Mutations in a minibinder against an Actinomycetes helix-turn-helix protein

The target was a helix-turn-helix domain-containing protein from Actinomycetes, or possibly one domain of it.

Target sequence: MTTTSDHVELVNELVRVLETRILDPLEILLASDELLGPIRARLRVEAEVWAAQLLGPDRRRATLTAVRIIAVLFPGDGPFDPPASWWRTALGRAVARTAGHPAVAAVSYSTAGAMLGITRQGVADLIKRGKLDRHSDGGVTTSSIRDRLNRLESARGTARHDHR

Starting binder sequence: MYTEKEKKLIELLKKLKKAIKVKDKEFEKLKKSDNYLQDYIRIVSKNYIKAFKQFFKEVKKIA

Structure prediction before any mutation:
């Protein structure tokens, strides 16, 4: 397992999104990329910092970083509601492991699977086993997804301690 | 090593970055609600949109 690979993948995704959201509009406004070298370098540094925060041990800072990224990169009038496929990206995985789904009480089985890194059938199996909870209005409760993700994160951090 | 226009763009980006911060104390107050992360996102997005409009306006002056 390599946390360095996770960091690089996350940085590359963040750089790509920042280029789309900040540099591309600036290039259009300035009718040139001539002035953008220093900004591009600055944004790469910020992506490195964000990735380190998302993957780092300070879980409160990681959560704050996740919600700041959502607020800046996915602005909108309604609740944060990305497609299920977004949760499978490096950034989506990092958000799921920190903030969870910050906006809603329940998600589809497809979105739950994406957030957990399993199939829709895997979600159904976890529900049958009592490891995830169905919401009364349909779907999977985001609180049970968060609890599952938190337990997986704790298990990753303490896996060797359980060998006694 | 940076031209004056490049330095101005960096300064504007720093102002934009400051607009998206919520202080830790304010975040702790928000944790009292069940939807506090969404409330935080809404506050930061509102501040960012306002700050980004000003950022864009200032960038036009450089061009």

All structures and binding outcomes were computational predictions, and none was measured.

1. The first mutant introduced I20D and L37W into the starting binder, the initial baseline. Ile20 had touched target Val72, and Leu37 had rested against target Thr63, Val67, Ala99 and Pro102. The calculation strongly disfavored the pair, and the baseline was retained. No reliable complex was predicted, perhaps because of charge at one nonpolar contact or excess bulk at the other.

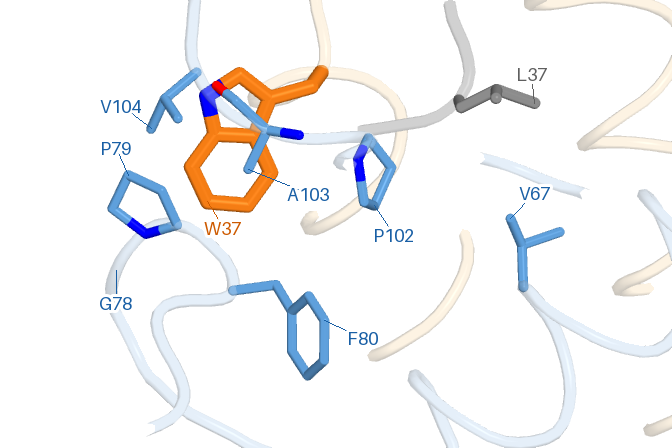
L37W overlaid on the baseline pose, with the old side chain gray, the new one orange, and target residues including Val67 and Pro102 blue. Here and below, any dashes link polar atoms that lie close in one sampled model; some don't hold up in repeat predictions, and the text doesn't count them.

2. L13Q and F56D altered Leu13, which lay against target Ile39, Arg42 and Leu43, and Phe56, which covered target Pro25 and Leu29. This mutant was heavily disfavored and was discarded. Its placement was uncertain, but either polar substitute may have been costly to bury against mostly nonpolar partners.

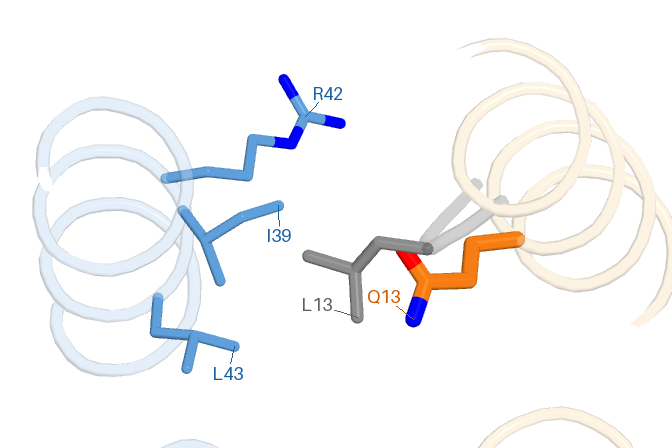
L13Q overlaid on the baseline pose, beside target Ile39, Arg42 and Leu43.

3. L37K was combined with F56V, changing the leucine beside target Val67 and Pro102 and the phenylalanine on target Pro25 and Leu29. The combination was disfavored by a wide margin and dropped. It gave no dependable binding geometry, and this mutant alone could not separate the two effects.

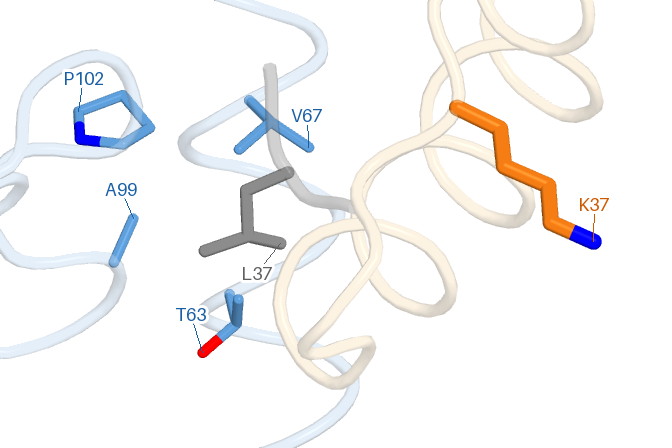
L37K overlaid on the baseline pose, among target Thr63, Val67, Ala99 and Pro102.

4. Q38F replaced a glutamine in the binder's third helix that touched target Pro79 and Ala103 and shared a main-chain hydrogen bond with target Pro102. The calculation strongly disfavored it, leaving the baseline unchanged. New contacts could not be assigned, although a rigid aromatic ring may have suited this target loop less well than a flexible amide.

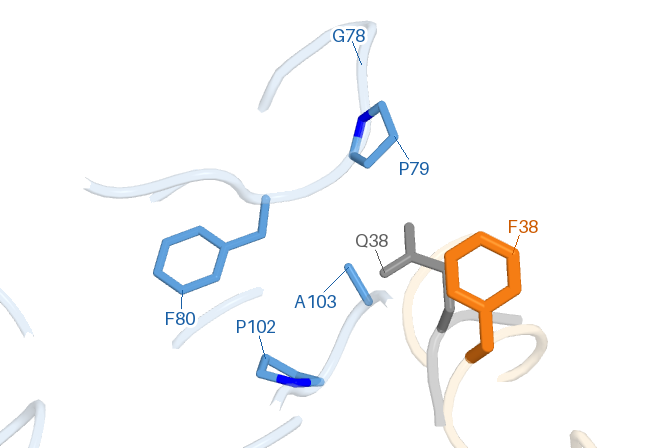
Q38F with target Pro79, Phe80, Pro102 and Ala103.

5. L37K was next made alone, removing the leucine seated among target Thr63, Val67, Ala99 and Pro102. It was sharply disfavored and was not kept. No convincing complex emerged, probably because this largely nonpolar pocket could not compensate for stripping water from a charged amine. The lysine was thus sufficient to account for the outcome of mutant 3.

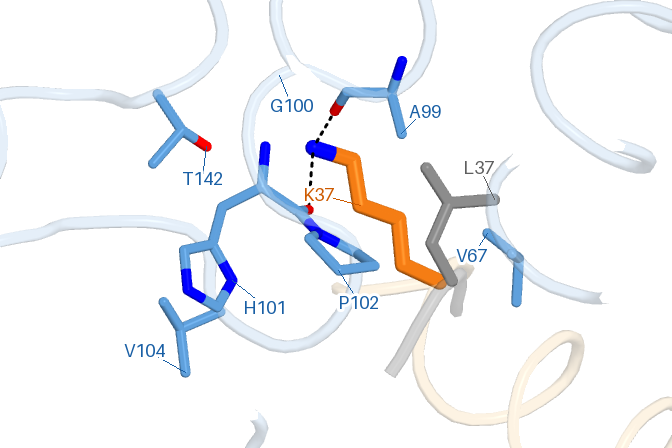
L37K with target residues including Val67, Ala99 and Pro102.

6. I41N changed a third-helix isoleucine that was enclosed by target Val67, Ile70, Ala71 and Pro102. The calculation greatly favored the baseline over this mutant, which could not be placed reliably. Asparagine is only somewhat smaller than isoleucine, so its polarity in a hydrophobic site was the likely problem.

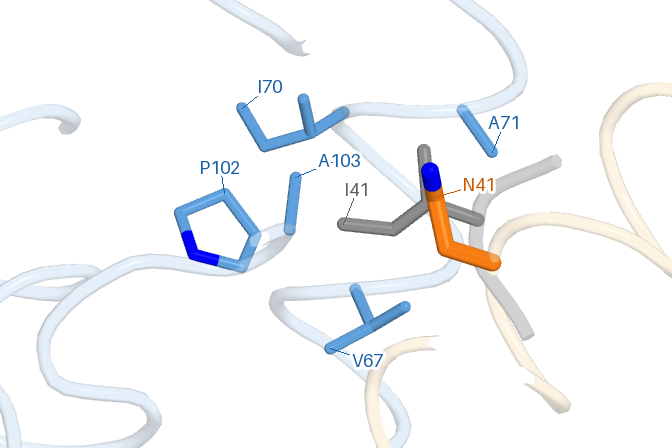
I41N among target Val67, Ile70, Ala71 and Pro102.

7. Q38L substituted leucine for the glutamine next to target Pro79, Pro102 and Ala103. Strongly disfavored, it was set aside, and its contacts remained undefined. Since leucine is close to glutamine in size, the result suggested that the polar amide mattered here.

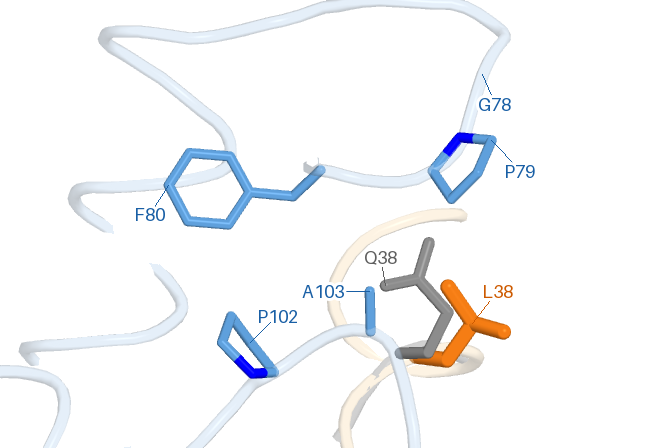
Q38L beside target Pro79, Phe80, Pro102 and Ala103.

8. D24L and Q38I were made together. Asp24, in the binder's second helix, had only grazed target Arg60, while Gln38 had met target Pro79, Pro102 and Ala103. The pair was heavily disfavored and dropped, with no trustworthy pose. A third hydrophobic replacement of Gln38 fitted the earlier pattern, though D24L may have contributed.

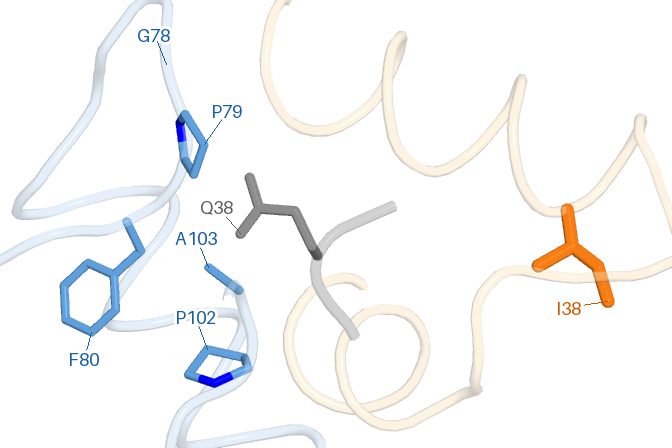
Q38I overlaid on the baseline pose, near target Pro79, Phe80, Pro102 and Ala103.

9. K15D reversed the charge of a first-helix lysine that had no persistent contact with the target. The calculation was indifferent to it, and the baseline stood. The aspartate found no partner either, which probably explained the tolerance.

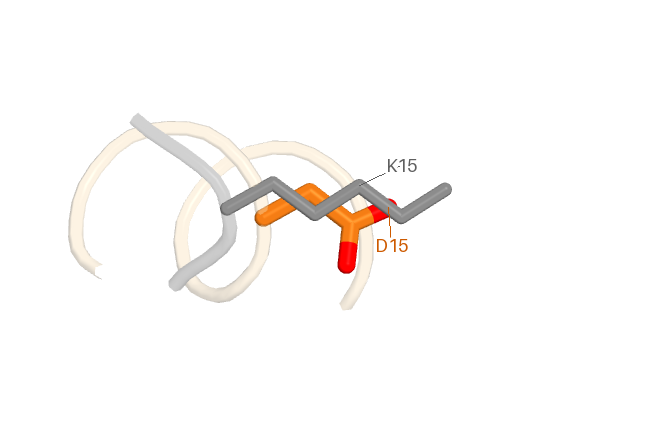
K15D, with no target residue near enough to be drawn.

10. E6G and F27D replaced Glu6, which leaned on target Leu35 and Pro38, and Phe27, which touched target Leu64. The mutant was disfavored by a large margin and discarded. Its binding mode was unresolved. Glycine may have loosened the binder's first helix, but the effect was not isolated to either mutation.

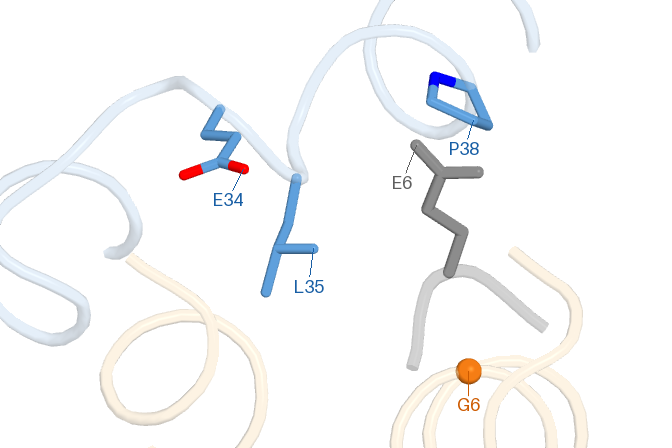
E6G overlaid on the baseline pose, with target Glu34, Leu35 and Pro38.

11. L13A was paired with F27R, affecting the leucine on target Ile39, Arg42 and Leu43 and the ring on target Leu64. The calculation strongly disfavored the pair, which was not retained and gave no credible complex. Alanine may have left a gap in the packing, or the new arginine may have been repelled by target Arg60.

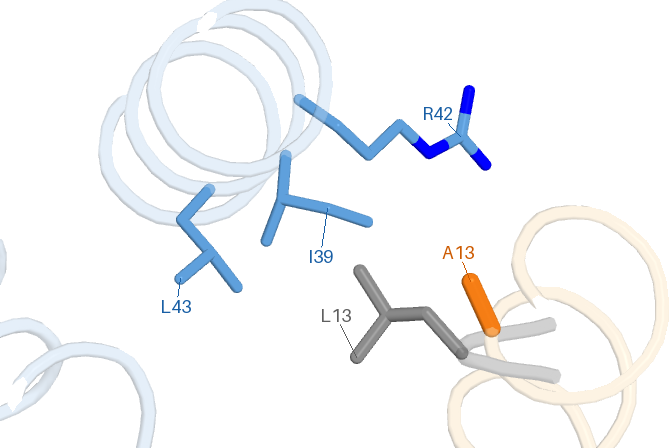
L13A overlaid on the baseline pose, facing target Ile39, Arg42 and Leu43.

12. I20Q and K60F altered the binder's contacts with target Val72 and Leu29, respectively. This mutant was greatly disfavored, so the starting binder remained the baseline. No firm pose was obtained. As in mutant 1, a polar replacement for binder Ile20 was a possible cause, but the second mutation could also have been responsible.

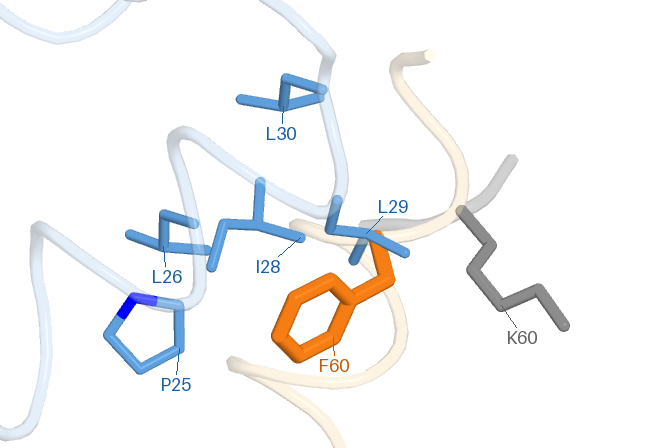
K60F overlaid on the baseline pose, near target Leu26, Leu29 and Leu30.

13. F56V was made alone, shortening the third-helix side chain that covered target Pro25 and Leu29. It was favored by the calculation and became the baseline. Val56 kept the contact with target Leu29 and gave up that with Pro25. A compact hydrophobic group may have fitted more easily, although no new contact explained the gain.

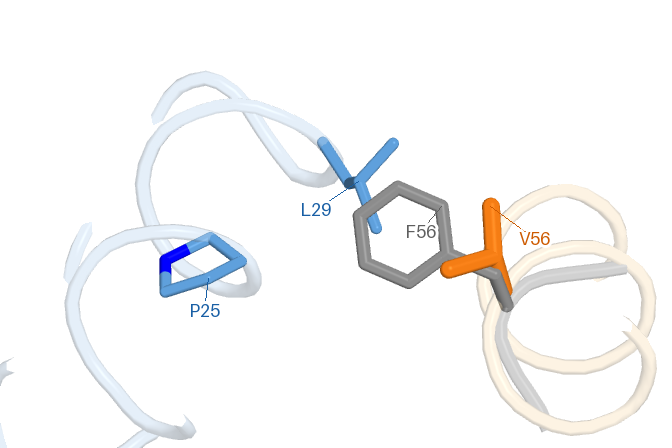
F56V beside target Pro25 and Leu29.

14. E6Q and K21E were added to the F56V baseline. Glu6 had touched target Leu35 and Pro38, and Lys21, in a binder loop, had brushed target Arg68. Neither favored nor disfavored, the pair was not adopted. Gln6 retained only target Pro38, and Glu21 remained marginal. Elsewhere, gains such as a salt bridge from binder Lys5 to target Glu34 may have offset lost first-helix packing.

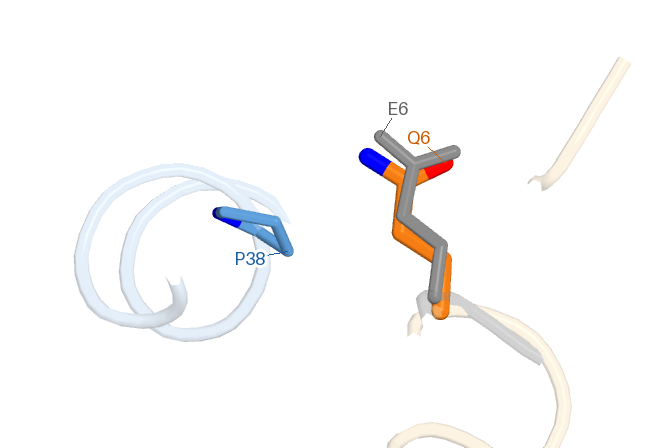
E6Q near target Pro38, with the baseline binder overlaid on the mutant's pose.

15. K21E was then combined with Y48F. Lys21 had made glancing contact with target Arg68, and Tyr48, in the third helix, had rested on target Val72. The calculation favored this mutant, and both mutations entered the baseline. Phe48 reached target Ile22 as well as Val72, whereas Glu21 still scarcely met target Arg68. Binder Phe52 gained target Leu26, and binder Lys5 traded target Leu35 for a salt bridge to Glu34. Removing the hydroxyl plausibly suited the nonpolar patch, though Y48F was not tested alone.

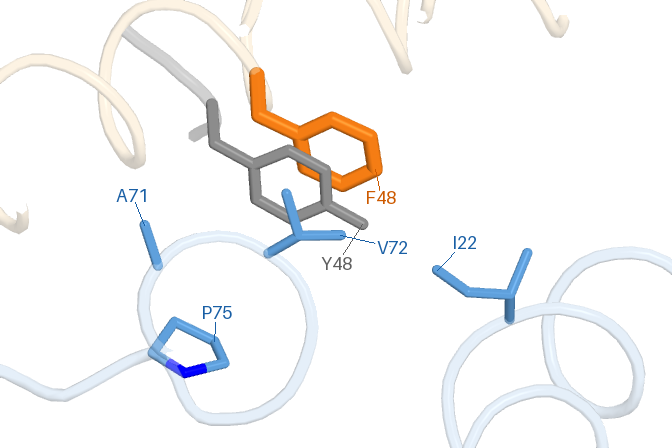
Y48F with target Ile22, Ala71, Val72 and Pro75.

16. K14D changed a first-helix lysine with no lasting target contact. The predicted outcome was essentially unchanged, and the baseline was kept. Asp14 formed a salt bridge with target Arg42, but the binder shifted. Its first helix regained packing on target Leu35 and Pro38, while Lys5, Leu37 and Tyr40 lost their contacts with target Glu34, Val67 and Leu64, respectively. These changes may have cancelled out.

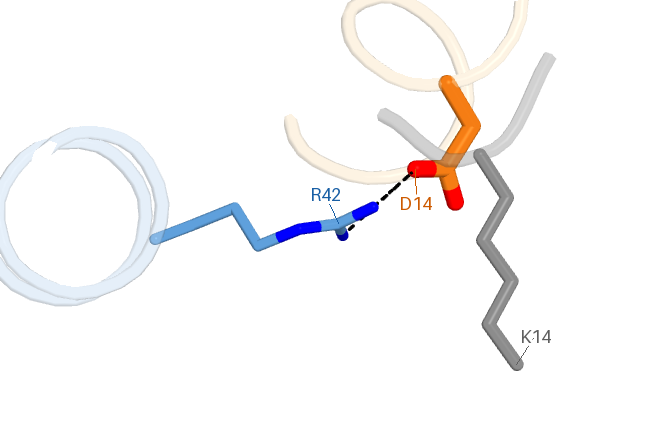
K14D beside target Arg42.

17. K14D was combined with F27E. Lys14 had lacked a steady partner, and Phe27, in the second helix, lay against target Arg60 and Leu64 in this baseline. The pair was favored by the calculation and carried forward. Asp14 again bridged to target Arg42, Glu27 made no stable contact, and binder Leu37 gained target Ala99. Salt bridges from binder Asp24 and Glu28 to target Arg60 were lost. Because K14D alone had been neutral, the gain appeared to require F27E, by itself or together with Asp14, but the contacts did not clearly show why.

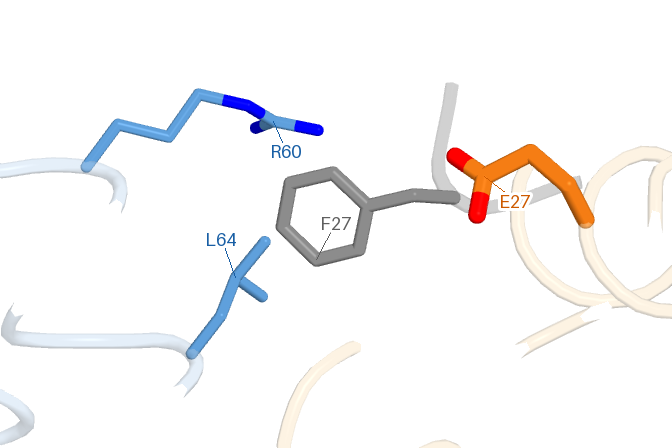
F27E with target Arg60 and Leu64.

The best design overall was mutant 17, which carried K14D, K21E, F27E, Y48F and F56V. The calculation strongly favored it over the starting binder, and its interface was predicted with confidence.

Final binder sequence: MYTEKEKKLIELLDKLKKAIEVKDKEEEKLKKSDNYLQDYIRIVSKNFIKAFKQFVKEVKKIA

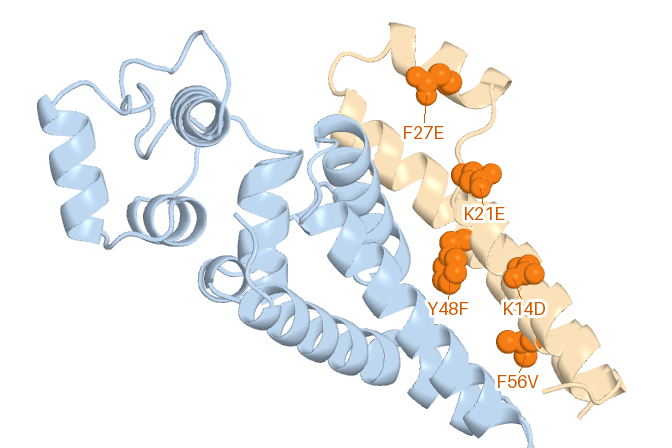
The final complex, with the target pale blue, the binder pale orange and side chains that differ from the start as orange spheres.

Overall, the predictions favored a binder anchored by its third helix, with aliphatic Leu37 and Ile41 in the pocket around target Val67 and Pro102. They also favored glutamine at binder position 38, which in the final model hydrogen-bonded to the backbone of target Phe80. Lysine at 37, asparagine at 41 and hydrophobic residues at 38 were the clearest things to avoid. Further along that helix, the preferred design placed Phe48 on target Ile22 and Val72, and a small hydrophobic Val56 on target Leu29.

Evidence for the other helices came mostly from paired mutations and was less certain. Favored designs kept binder Leu13 and Ile20 hydrophobic and avoided glycine at position 6. The best also did without the aromatic ring at 27, and matched charges through salt bridges from binder Lys5, Asp14 and Lys17 to target Glu34, Arg42 and Glu46, respectively, although adding the Asp14 bridge alone brought no predicted gain.